Client: The target is a DUF952 domain-containing protein from Alphaproteobacteria.

Target sequence: MVHDARVPLRPRRLAIHSALGGGVTGQDCVVIWDLCSVLIYKILTRAEWLAAQSSGQFTGSEIDRRDGYIHFSTAEQARETARLHFHGKADLVVLEVPTEGLGAAIVWEPSRGSQLFPHLYAPLAIEHVTAVHDAPLGADDVPVLNFLD

Starting minibinder: QSLKNMSKRERKRLRILRLQIYRLGSALQRAFLKFKTLEDFEKSVAEIKENHIKLVEREVPDEELKKKIFESFEIVIPQFIEKHKELVAARAAQ

The two are predicted to dock like this:
Amino acid sequence: MVHDARVPLRPRRLAIHSALGGGVTGQDCVVIWDLCSVLIYKILTRAEWLAAQSSGQFTGSEIDRRDGYIHFSTAEQARETARLHFHGKADLVVLEVPTEGLGAAIVWEPSRGSQLFPHLYAPLAIEHVTAVHDAPLGADDVPVLNFLD
Amino acid sequence: QSLKNMSKRERKRLRILRLQIYRLGSALQRAFLKFKTLEDFEKSVAEIKENHIKLVEREVPDEELKKKIFESFEIVIPQFIEKHKELVAARAAQ
Repeated sequence: MVHDARVPLRPRRLAIHSALGGGVTGQDCVVIWDLCSVLIYKILTRAEWLAAQSSGQFTGSEIDRRDGYIHFSTAEQARETARLHFHGKADLVVLEVPTEGLGAAIVWEPSRGSQLFPHLYAPLAIEHVTAVHDAPLGADDVPVLNFLD
Repeated sequence: QSLKNMSKRERKRLRILRLQIYRLGSALQRAFLKFKTLEDFEKSVAEIKENHIKLVEREVPDEELKKKIFESFEIVIPQFIEKHKELVAARAAQ
């Protein structure tokens, strides 16, 4: 059994006995983290994405393999990541990935500006990618992430 | 109710609220799996709560949204504490 089977907080089992009675104010996003799946984003080259599609999983860009986890960004972090680390880099794509199903492999760790960034300590199976966006360079040579609007 | 007509600003506020709750929950789940006693878990929860409050203060300038986030923390945290108490009790009964 994979790591996510060991004494996990399986939201369905724990939520059944939740003191909140199944929901809070319309969205249920305040009841156990599994009910609040979020989207995270990975900027990479099209070549890296094509290789991942061929193999069935994305194992990381060079920096990810060096650091031992795949670097992701939130919607709020992605534009600055693009500006700081992908300035002038053409032919980029951005993977949109929900955290649902990734479990304990997603760890939120301090990095740029004392912010917590989502790090994935596992290969990313391509089935987990729910959308792929182009990130063409704008007039200032910064990748444009208009899909975030 | 027609949440489908939410403005772009309202959708962004909801996304931020969900992110803050999810991040907190993820940290609490990791501590839940790590600590075998309620005392150790509660100590870790207090540290996690303090750290995430600081992050919210730094990251979320919208005072009304920040208030909703903190209110959500006060709902989520007791749920984890109660579930850990149940887990510890179940282990002692084996």

Consultant: All structures and binding outcomes here are computed predictions, not measurements.

Client: Which direction does binding move on swapping the binder's arginine 58 to methionine?

Consultant: Downward, by prediction. Arg58, in helix 2, hydrogen-bonds to the backbone of target Ser114. Methionine's side chain cannot donate that bond and only grazes Ser114, and the pose shifts. The starting design remains our baseline, the best so far.

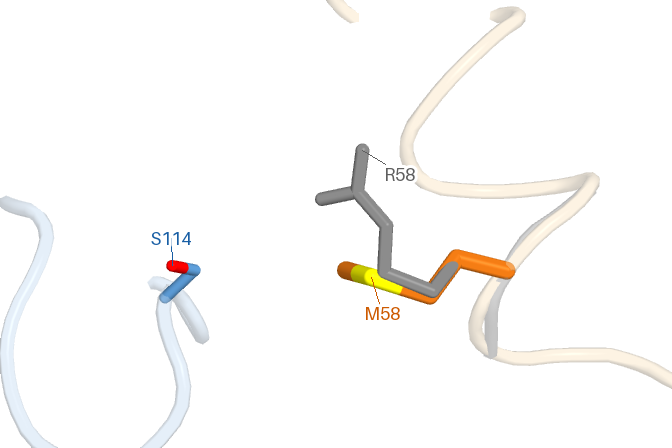
Arginine 58 to methionine near target Ser114, with the old side chain gray, the new one orange and the target blue. Each close-up shows one of several predicted models, with close polar atoms joined by dashes; the text follows the consensus of the predictions, so the two can differ.

Client: What is the impact of arginine 15 to lysine with isoleucine 21 to valine?

Consultant: Predicted binding strength decreases sharply. In helix 1, Arg15 rests against target Ala75 and forms a salt bridge with target Glu76, while Ile21 has no steady contact. The variant cannot be placed reliably. Lysine keeps the charge but may lack the reach, though either swap could be responsible.

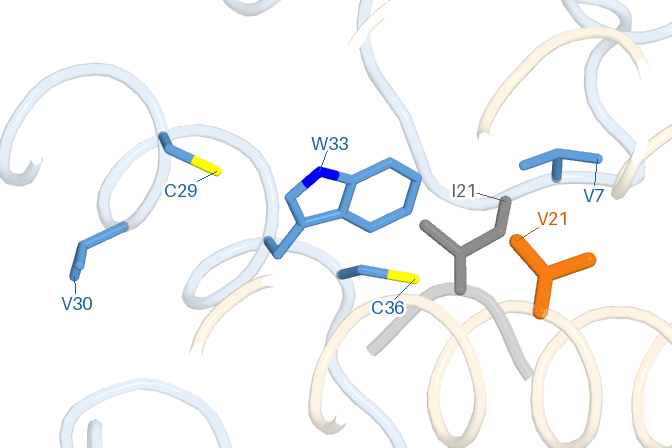
Isoleucine 21 to valine, with target Val30, Trp33 and Cys36.

Client: Relative to the baseline, would glycine 25 to serine with arginine 58 to lysine raise or lower binding?

Consultant: Neither; predicted binding is about the same, so the baseline stays. In a different pose, Ser25 meets target Leu35, whereas glycine only brushed target Trp33. Lys58 bonds to the target backbone at Gly113 instead of Ser114, perhaps an even trade.

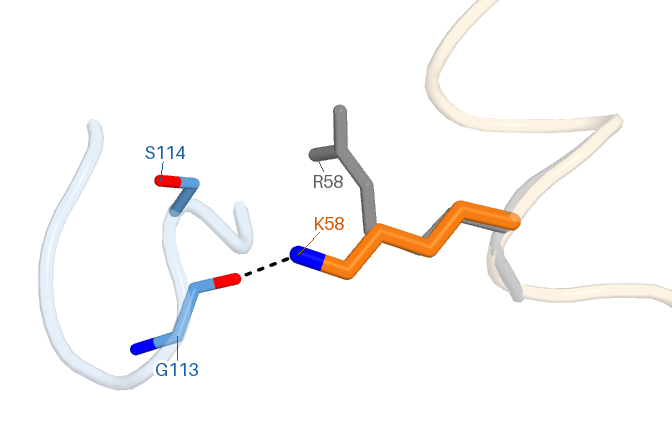
Arginine 58 to lysine, with target Gly113 and Ser114.

Client: Which way does binding go with leucine 19 to lysine and tyrosine 22 to phenylalanine?

Consultant: Steeply downward in the prediction, with no dependable pose. Leu19 lies against target Thr74 and Trp108, and Tyr22 nestles among target Trp33, Cys36, Val38, Thr99 and Trp108. Burying lysine's charge or losing tyrosine's hydroxyl could be costly; this trial cannot separate them.

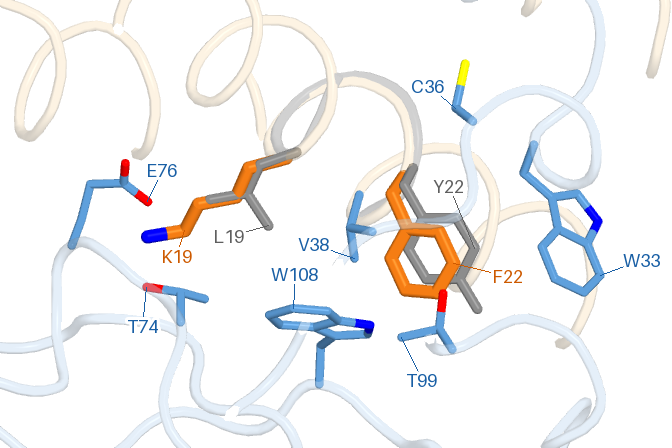
Leucine 19 to lysine and tyrosine 22 to phenylalanine, with target Trp33, Val38, Thr74 and Trp108.

Client: How do arginine 58 to histidine and valine 76 to tryptophan affect binding strength?

Consultant: It is predicted to decrease. Unlike valine, Trp76 in helix 3 reaches target Pro11 and Trp33. The shifted pose also brings binder Arg18, Phe32 and Leu87 against target Leu9, Val31 and Cys29, respectively. But the shorter His58 loses the bond to target Ser114 and only skims Gly113, which may outweigh those gains.

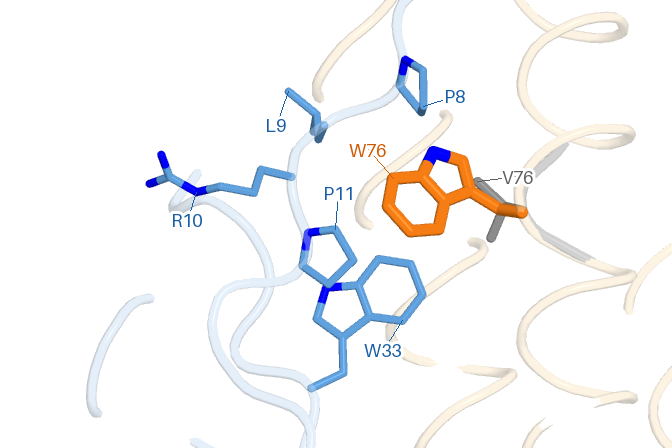
Valine 76 to tryptophan, with target Leu9, Pro11 and Trp33.

Client: Would glutamine 29 to leucine with lysine 83 to glutamate be expected to raise or lower binding?

Consultant: Lower it greatly, most likely, and no clear pose emerges. Gln29 both touches and hydrogen-bonds to target Trp33, while Lys83 has no steady partner. Leucine's side chain cannot make that bond, but the charge reversal may also contribute.

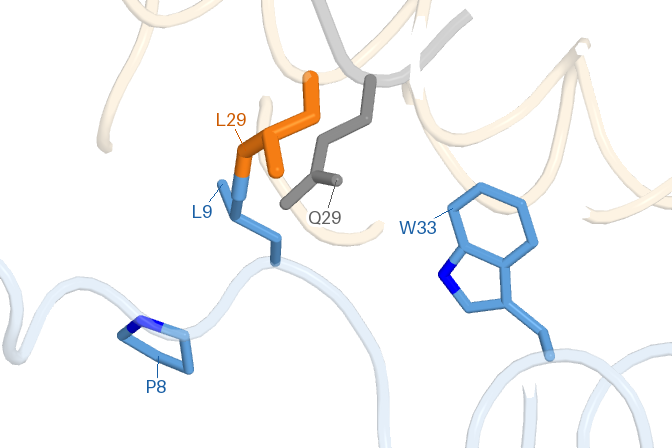
Glutamine 29 to leucine, with target Pro8, Leu9 and Trp33.

Client: Where does binding move with glutamate 86 to serine?

Consultant: Downward, as modelled. Neither residue at this helix 3 position steadily contacts the target. The pose shifts, but the contacts do not explain the loss.

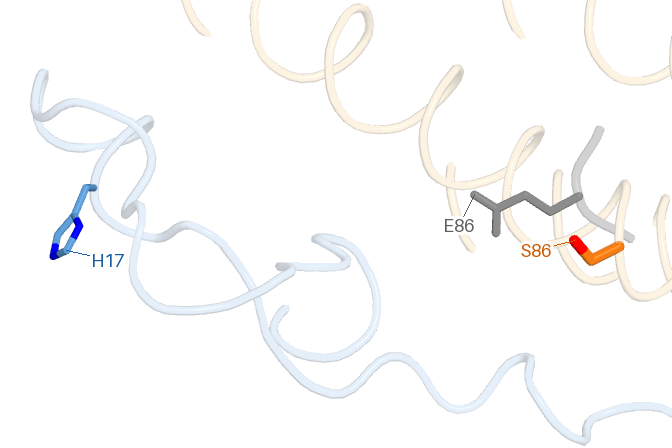
Glutamate 86 to serine, with target His17.

Client: What is the impact of swapping both arginine 23 and arginine 30 to glutamine?

Consultant: Computed binding strength is essentially unaffected, so the baseline stands. The pose shifts, with Gln23 keeping arginine's contacts with target Trp108 and Leu116, and Gln30 mostly letting go of target Val107. Neither positive charge appears essential.

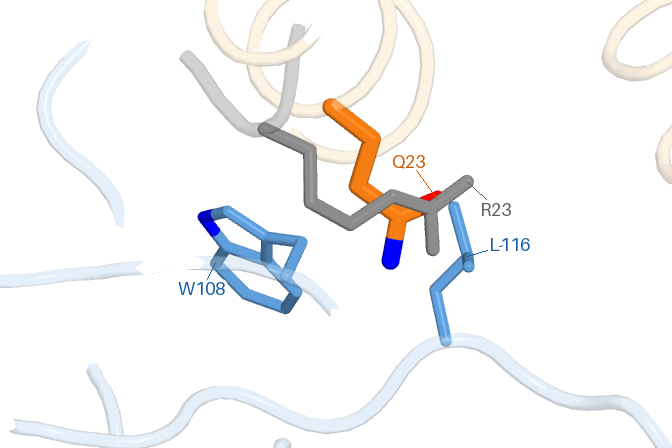
Arginine 23 to glutamine, with target Trp108 and Leu116.

Client: Would arginine 23 to tryptophan with serine 72 to phenylalanine raise or lower binding?

Consultant: Lower it substantially, the prediction says, leaving no trustworthy placement. A rigid ring may not fit where flexible arginine or glutamine lies along target Trp108 and Leu116. Binder Ser72 has no steady target contact, but added bulk there could disturb the binder itself.

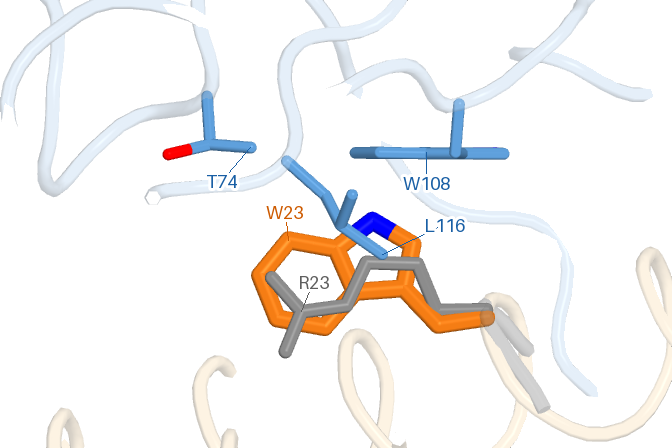
Arginine 23 to tryptophan, with target Thr74, Trp108 and Leu116.

Client: Which direction does binding move with tyrosine 22 to histidine?

Consultant: Strongly upward, by prediction, making this the new baseline. In a different pose, His22 keeps tyrosine's packing against target Val38, Thr99 and Trp108 and gives up Trp33. It adds hydrogen bonds to target Trp108 and the Cys36 backbone. The smaller ring, with nitrogens that can donate or accept, seems to satisfy polar groups that tyrosine merely covered.

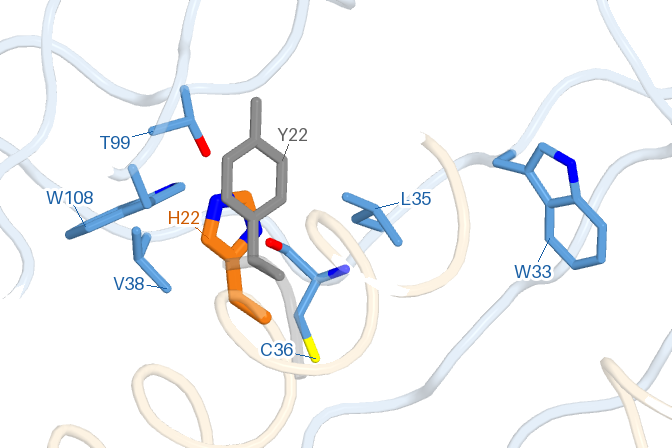
Tyrosine 22 to histidine, with target Cys36, Val38, Thr99 and Trp108.

Client: What do serine 26 to glycine and phenylalanine 32 to methionine do to binding strength?

Consultant: It decreases greatly in the model. In the baseline, Ser26 lightly brushes target Leu35, Ile106 and Trp108, and Phe32 leans on target Trp33. The pose changes and neither replacement holds a contact. Glycine may loosen helix 1, and losing the aromatic ring may matter too.

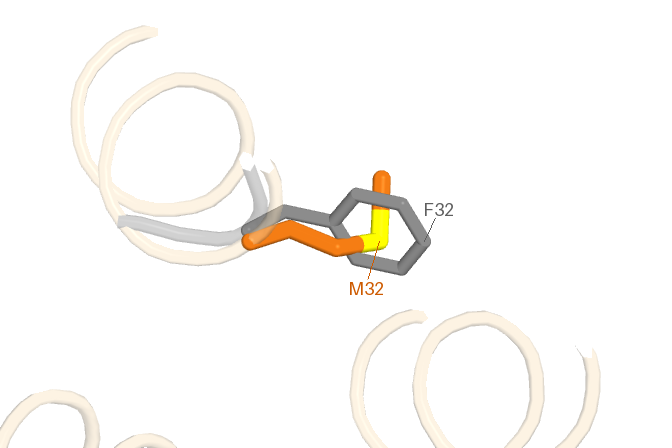
Phenylalanine 32 to methionine, with no target residue near enough to draw.

Client: Should leucine 14 to methionine with leucine 19 to alanine raise or lower binding?

Consultant: Lower it, and the expected drop is large, with no reliable pose. Leu14 has no steady contact, so suspicion falls on Ala19, probably too short to cover target Thr74 and Trp108 as leucine does. The pairing leaves that unproven.

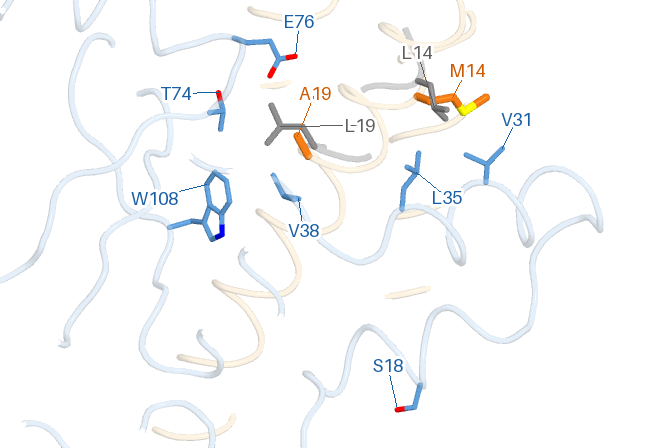
Leucine 14 to methionine and leucine 19 to alanine, with target Leu35, Thr74 and Trp108.

Client: Which way does binding go with leucine 55 to isoleucine and glutamine 79 to glutamate?

Consultant: Upward in the prediction, and both swaps join the baseline. Ile55 keeps leucine's hydrophobic contact with target Leu116. Glu79 settles against target Trp33, where glutamine had no steady contact, and binder Arg23 gains a hydrogen bond to the target's Leu116 backbone. The fit seems closer, but neither swap can take sole credit.

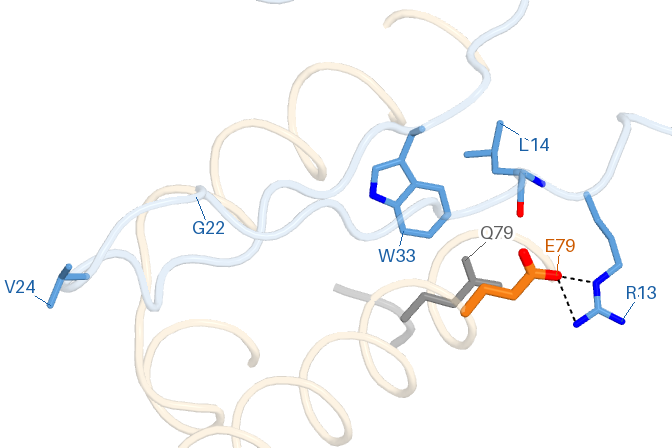
Glutamine 79 to glutamate, with target Arg13, Leu14 and Trp33.

Client: What is the impact of lysine 83 to glutamate alone?

Consultant: Predicted binding strength decreases. Glu83 gains a salt bridge with target Arg12 where lysine had no partner, but the pose shifts and binder His22 loses its baseline contact with target Leu35. The new attraction may draw the binder out of a better position.

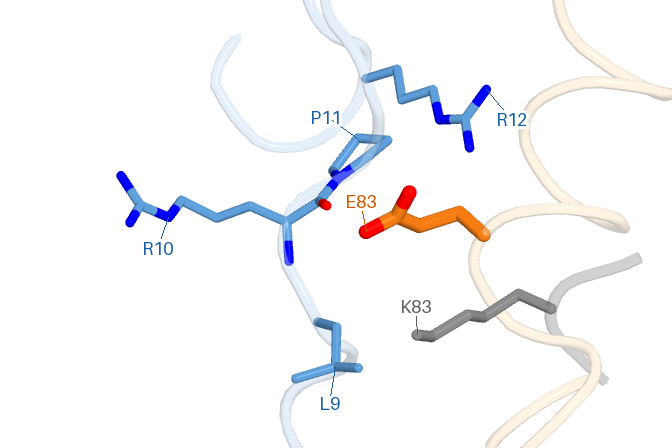
Lysine 83 to glutamate, with target Arg10, Pro11 and Arg12.

Client: Relative to the baseline, would arginine 18 to tyrosine raise or lower binding?

Consultant: Lower it considerably, by prediction. Tyr18 still touches target Cys36 but loses arginine's hydrogen bond to the target's Ser37 backbone. The pose shifts, and binder His22 again parts from target Leu35. That bond plausibly helps hold helix 1 in place.

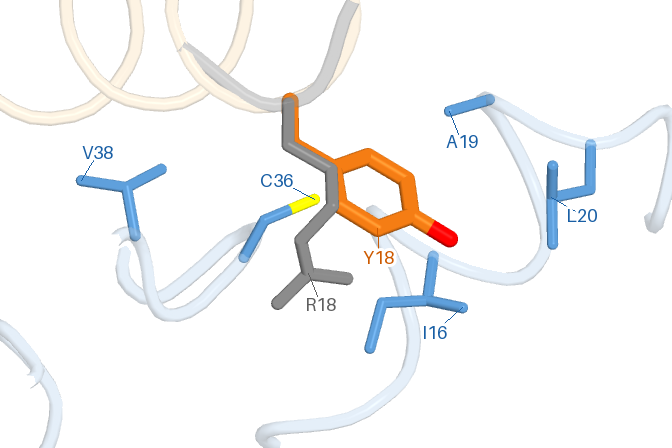
Arginine 18 to tyrosine, with target Cys36 and Val38.

Client: Which design comes out best?

Consultant: The one carrying tyrosine 22 to histidine, leucine 55 to isoleucine and glutamine 79 to glutamate. It is predicted to bind far better than the start, with a confidently modelled interface.

Final sequence: QSLKNMSKRERKRLRILRLQIHRLGSALQRAFLKFKTLEDFEKSVAEIKENHIKIVEREVPDEELKKKIFESFEIVIPEFIEKHKELVAARAAQ

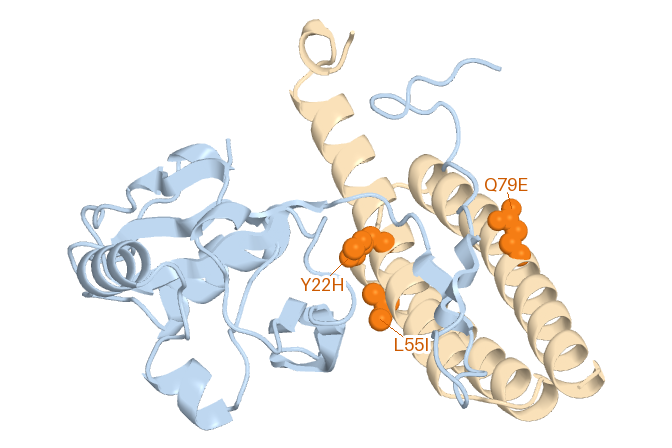
The final complex, with the target pale blue, the binder pale orange and the changed side chains as orange spheres.

Client: What does this target want from a binder?

Consultant: The predictions favor an interface carried by helix 1, with a compact, hydrogen-bonding histidine at 22 beside target Cys36 and Trp108. They also favor long donors that reach the target backbone, namely Arg18 and Arg58, though lysine may serve at 58.

Paired swaps suggest, less firmly, keeping binder Leu19 for hydrophobic packing, Arg15 for its salt bridge, polar Gln29 and aromatic Phe32. Ile55 and Glu79 together add support against target Leu116 and Trp33.

The predictions argue against losing those backbone bonds and, tentatively, against a charged or tiny residue at binder position 19 or a bulky ring at 23. Extra contacts do not guarantee a gain when the pose moves, and even a residue without a steady contact, like binder Glu86, can matter.